The target is L-rhamnose mutarotase from Lachnoclostridium phytofermentans: MVRKAFKMQLFEGQAKEYEKRHNELWPEMKEMIHEYGGSNYTIFLDEETNVLYGYIELEDEEKWDKTAETEICKKWWAFMADIMETNPDNSPVSVSLKNVFHLD

The starting antibody Fv, with its heavy chain (HC) and light chain (LC) each numbered sequentially: VH: QVQLVQSGAEVKKPGSSVKVSCKASGYSPGSVVISWVRQAPGQGLEYLGIIYLNVGTANYNEKFKGRVTITADKSTSTAYMELSSLRSEDTAVYYCARLDYDDKTNEELFDVWGQGTMVTVSS VL: DVVMTQSPLSLPVTLGQPASISCRSSQSLLSINGDQRLYWFQQRPGQSPRRLIYKASNRDSGVPDRFSGSGSGTDFTLKISRVEAEDVGVYYCMQGTRRPYTFGQGTKLEIK

All structures and outcomes described here come from model predictions, not from experiments.

## Variant 1: HC N59L/N106T, LC I32N

Combining HC N59L/N106T with LC I32N gives a far poorer predicted binder than the starting design, which remains the incumbent. Originally, LC Ile32 nestles against target Lys7, Met8, Gln9, Val51 and Val93, its backbone hydrogen-bonding to Glu85. HC Asn59 bonds to the backbone of target Ala78, and HC Asn106 grazes target Asn87. The variant cannot be placed reliably, but putting a polar amide in the isoleucine's partly hydrophobic site is a plausible cause.

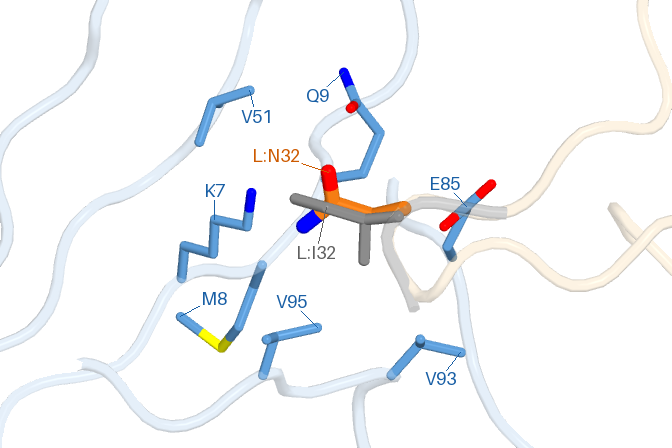
LC I32N, with the old side chain gray, the new one orange, and target residues including Met8, Val51 and Val93 blue. Only one of the repeated predictions is pictured each time, with dashes for its possible hydrogen bonds; the text follows the consensus of the predictions, so the two can differ.

## Variant 2: HC P29F/N106E

With HC P29F/N106E, the modelled interface is about as good as before. HC position 29 makes no lasting contact as proline or phenylalanine, and HC Glu106 gives up only a glancing touch on target Asn87. Both positions appear peripheral, and neither change is kept.

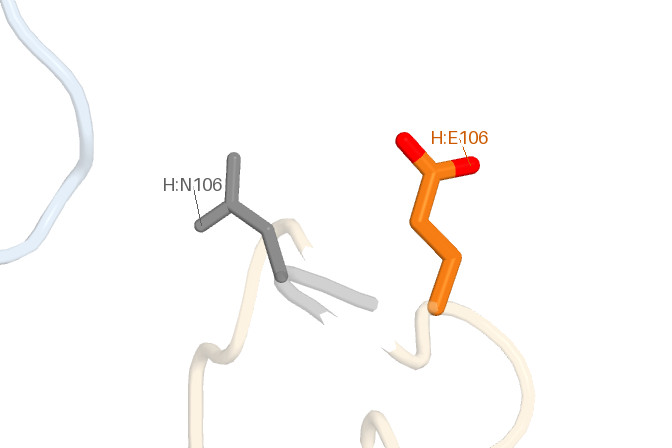
HC N106E, with the old binder overlaid on the new pose and no target residue near enough to show.

## Variant 3: HC N59F/L99F, LC R99T

HC N59F/L99F plus LC R99T is expected to bind much like the incumbent, which stays. Hydrogen bonds disappear from HC Asn59 to target Ala78 and from LC Arg99 to target Thr86 and Asn90. HC Phe99 rests on target Pro88 as leucine does. New contacts may compensate: LC Arg98 bonds to the backbone of target Asp82, and LC Tyr101 meets target Pro88.

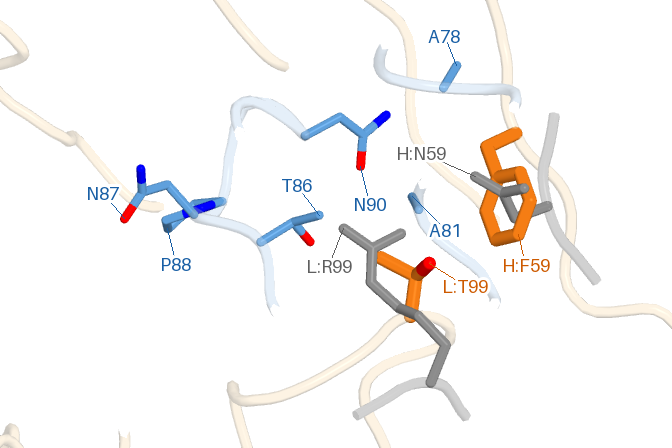
LC R99T and HC N59F near target Ala78, Ala81, Thr86 and Asn90.

## Variant 4: HC L99M/E108A, LC Q27K

Pairing HC L99M/E108A with LC Q27K yields a comparable predicted binder that is not adopted. Both HC changes reduce packing on target Pro88, while LC position 27 stays out of contact. A new hydrogen bond between HC Asp103 and target Asn87 may offset the loss.

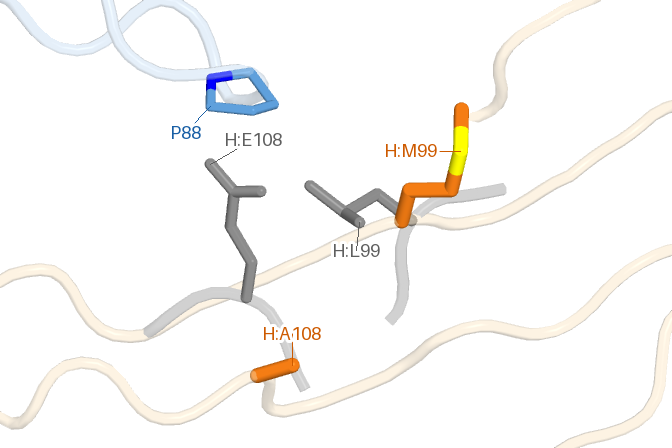
HC L99M/E108A beside target Pro88.

## Variant 5: HC D103I

HC D103I is expected to be a stronger binder and becomes the incumbent. The aspartate in CDR-H3 has no steady partner, whereas isoleucine lies against target Trp77. A branched hydrocarbon suits the broad indole ring, and this packing seems to outweigh a lost hydrogen bond between LC Ser31 and target Glu85.

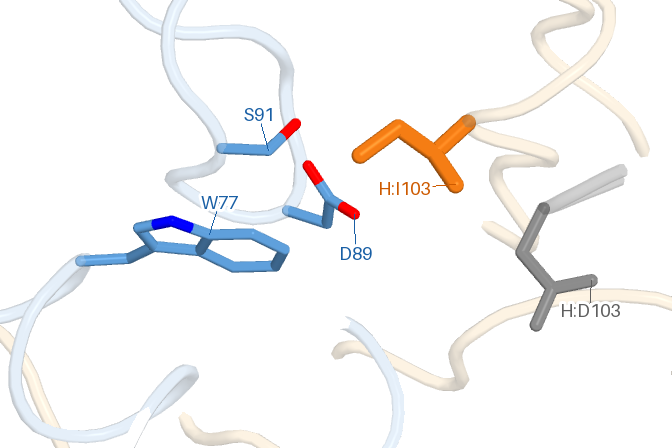
HC D103I near target Trp77, Asp89 and Ser91, with the old binder overlaid on the new pose.

## Variant 6: LC S31H

With LC S31H, the modelled interface deteriorates sharply, and the change is dropped. The serine, in CDR-L1 beside LC Ile32, only brushes target Glu85 and Val93. Histidine yields no dependable pose, but its ring may be too large here: a residue can make little contact and still have little room.

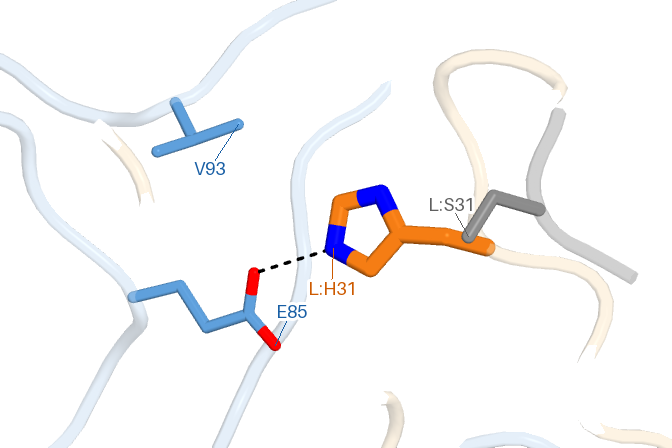
LC S31H near target Glu85 and Val93, with the old binder overlaid on the new pose.

## Variant 7: HC S31R, LC S31N

HC S31R together with LC S31N is expected to be a much weaker binder and is set aside. HC Arg31 grazes target Lys74 just as serine does. LC Asn31 presses more closely on target Glu85 and Val93, while HC Tyr52 loses its packing on target Asp89. The contacts do not fully explain the drop, though crowding at LC position 31 would fit the histidine result.

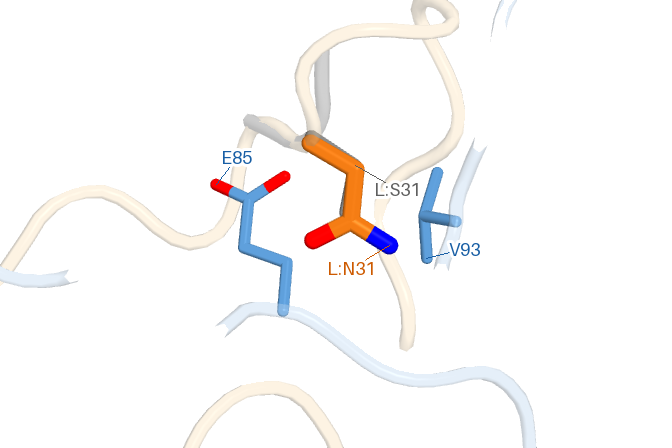
LC S31N beside target Glu85 and Val93.

## Variant 8: HC L99S/I103R, LC R37M

HC L99S/I103R with LC R37M is a poorer predicted binder, so the incumbent holds. HC Arg103 abandons target Trp77, and LC Met37 lacks the arginine's hydrogen bond to target Asn87. HC position 99 skims target Pro88 either way. The pose also shifts, and either lost contact could contribute to the decline.

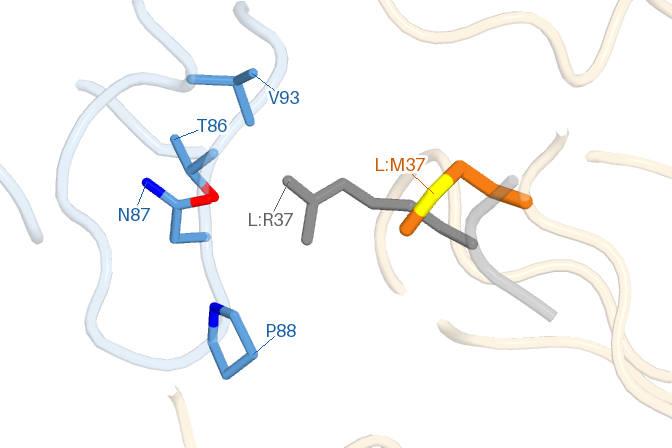
LC R37M near target Thr86, Asn87, Pro88 and Val93.

## Variant 9: LC G96S

LC G96S leaves the modelled interface no better or worse and is not retained. Both residues make only faint contact with target Thr86. Elsewhere, hydrogen bonds are traded: for example, LC Ser31 regains target Glu85 while LC Arg37 releases target Asn87.

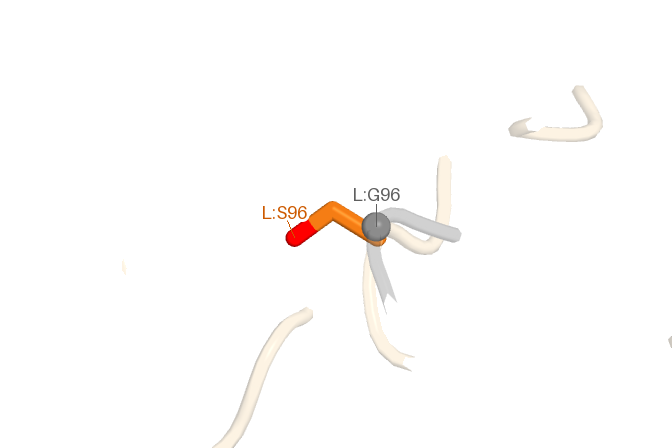
LC G96S, with no target residue close enough to draw.

## Variant 10: HC V33I, LC S31A/T97I

With HC V33I and LC S31A/T97I, the modelled interface improves, and all three changes carry forward. LC Ile97, in CDR-L3, packs against target Glu85, which threonine hardly reaches. HC Ile33 keeps valine's contact with target Asp89, and LC Ala31 remains small and lightly engaged. LC Arg37 also gains a bond to the backbone of target Thr86. Fuller nonpolar packing may explain the gain, but no single change can be credited.

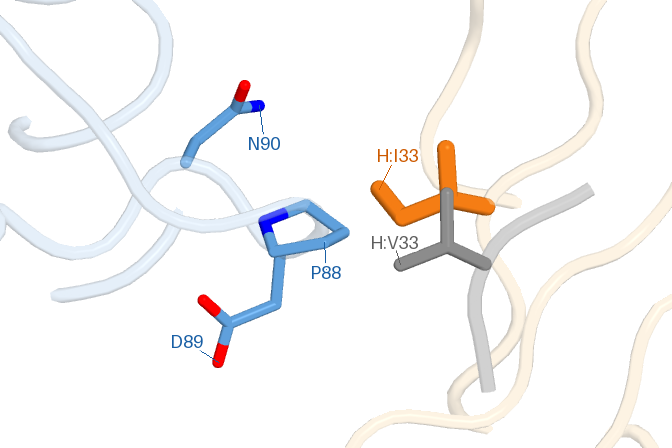
HC V33I beside target Pro88, Asp89 and Asn90.

## Variant 11: HC S28E

As a predicted binder, HC S28E is level with the incumbent, which stays. Neither serine nor glutamate at this CDR-H1 position holds a target contact, so the added charge apparently finds no partner.

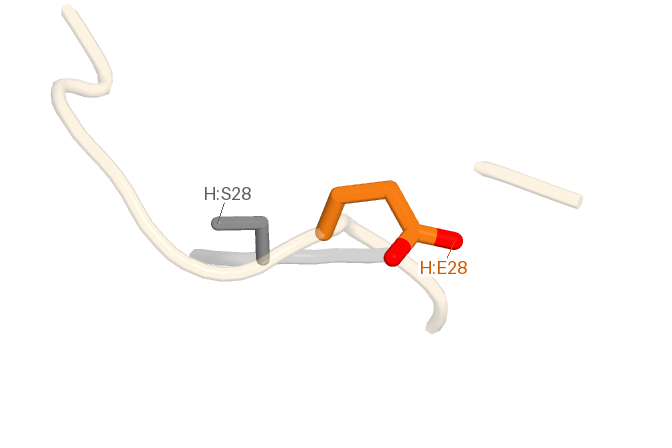
HC S28E, with no target residue within drawing range.

## Variant 12: LC R98V

LC R98V is expected to bind about equally well and is not kept. Valine leans on target Phe11 just as arginine does, suggesting that this contact relies on hydrocarbon surface more than on positive charge.

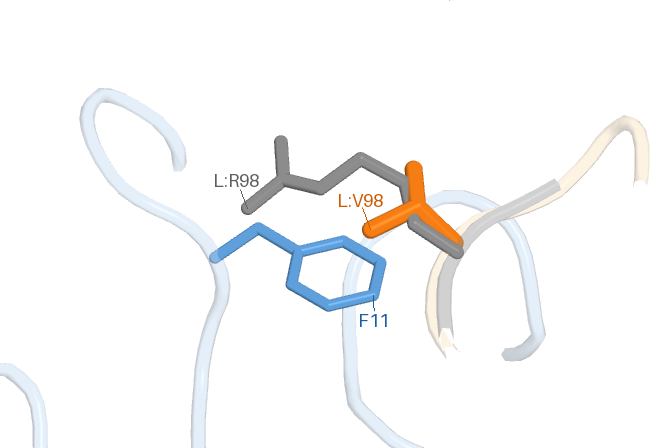
LC R98V beside target Phe11.

## Variant 13: HC Y52I/L99W, LC N33T

The modelled interface holds steady with HC Y52I/L99W and LC N33T, leaving the incumbent in place. HC Tyr52 contacts target Lys74, Asp89 and Asn90 and bonds to the Asp89 backbone; isoleucine retains only the Asp89 packing. HC Trp99 still meets target Pro88, and LC Thr33 still meets target Val93. Added packing, including HC Ile33 on target Pro88, may make up the difference.

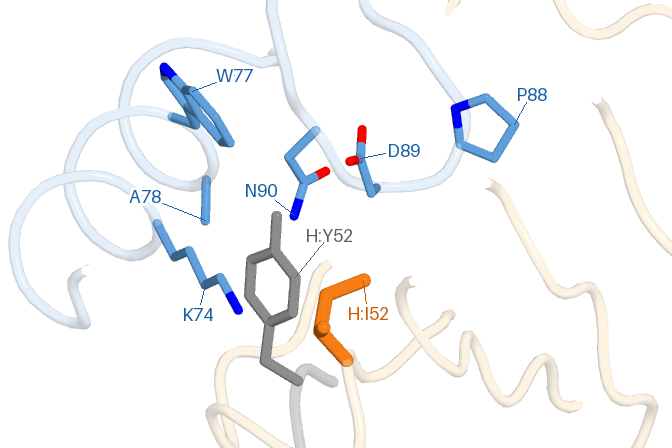
HC Y52I near target Lys74, Asp89 and Asn90.

## Variant 14: HC Y52S/N54W

HC Y52S/N54W is a similar predicted binder and does not replace the incumbent. In CDR-H2, HC Ser52 loses all the tyrosine's contacts, and HC Trp54 loses the asparagine's light touch on target Glu71 and Lys74. HC Ile33 again picks up target Pro88. Despite its reach, the tyrosine looks dispensable.

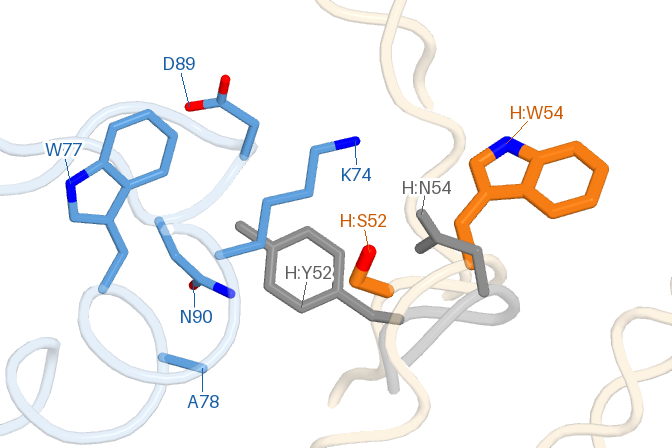
HC Y52S/N54W near target Lys74, Trp77 and Asp89.

## Variant 15: HC Y52L/N54D

HC Y52L/N54D is a better predicted binder and takes over as incumbent. HC Leu52 keeps the packing on target Asp89, while HC Asp54 forms a salt bridge with target Lys74. A separate bridge, from the antibody's own HC Lys74 to target Glu71, is lost, as in the other variants lacking the tyrosine. Since those bring no gain, the new charge pair is the likelier cause, although leucine may contribute.

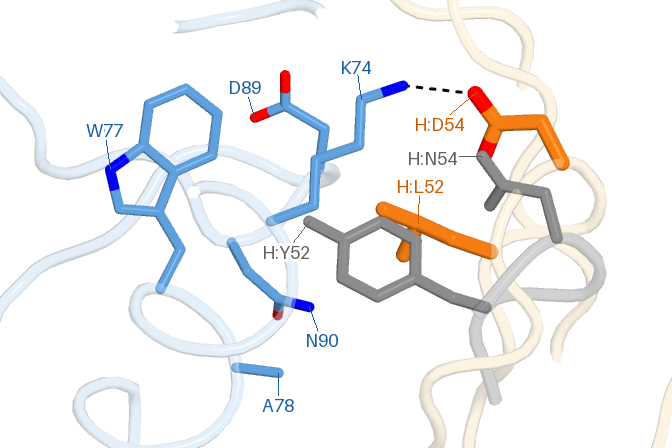
HC Y52L/N54D near target Lys74, Trp77 and Asp89.

## The resulting design

The best design overall is variant 15, which carries HC V33I/Y52L/N54D/D103I and LC S31A/T97I. Its interface is modelled with confidence, and it is expected to be a far stronger binder than the starting design.

Its sequence: VH: QVQLVQSGAEVKKPGSSVKVSCKASGYSPGSVIISWVRQAPGQGLEYLGIILLDVGTANYNEKFKGRVTITADKSTSTAYMELSSLRSEDTAVYYCARLDYDIKTNEELFDVWGQGTMVTVSS VL: DVVMTQSPLSLPVTLGQPASISCRSSQSLLAINGDQRLYWFQQRPGQSPRRLIYKASNRDSGVPDRFSGSGSGTDFTLKISRVEAEDVGVYYCMQGIRRPYTFGQGTKLEIK

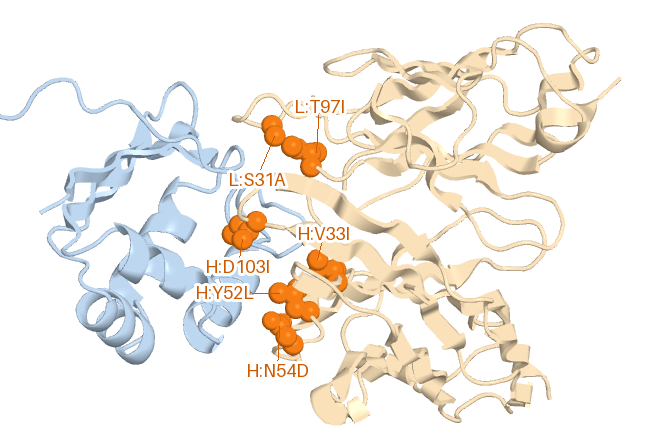
The final complex, with the target pale blue, the binder pale orange and side chains that differ from the start as orange spheres.

## What this target wants

The predictions favor a binder that surrounds the target loop from Glu85 to Asn90. HC Ile33, Leu52, Leu99 and Tyr101 supply nonpolar and aromatic surface around target Pro88 and Asp89, and LC Ile97 rests on target Glu85. LC Arg37 and Arg99 offer hydrogen-bond donors along the same loop.

On the flanks, they favor branched hydrophobic side chains at LC position 32, against target Met8, Val51 and Val93, and at HC position 103, against target Trp77. An acidic residue at HC position 54 appears to suit target Lys74. HC positions 52 and 99 and LC position 98 tolerate varied side chains.

The predictions disfavor anything larger than serine or alanine at LC position 31. Polar replacements for LC Ile32 or HC Ile103 and removal of LC Arg37 also look risky, although much of that evidence comes from combined changes. Changes at positions that never reach the target show no predicted benefit.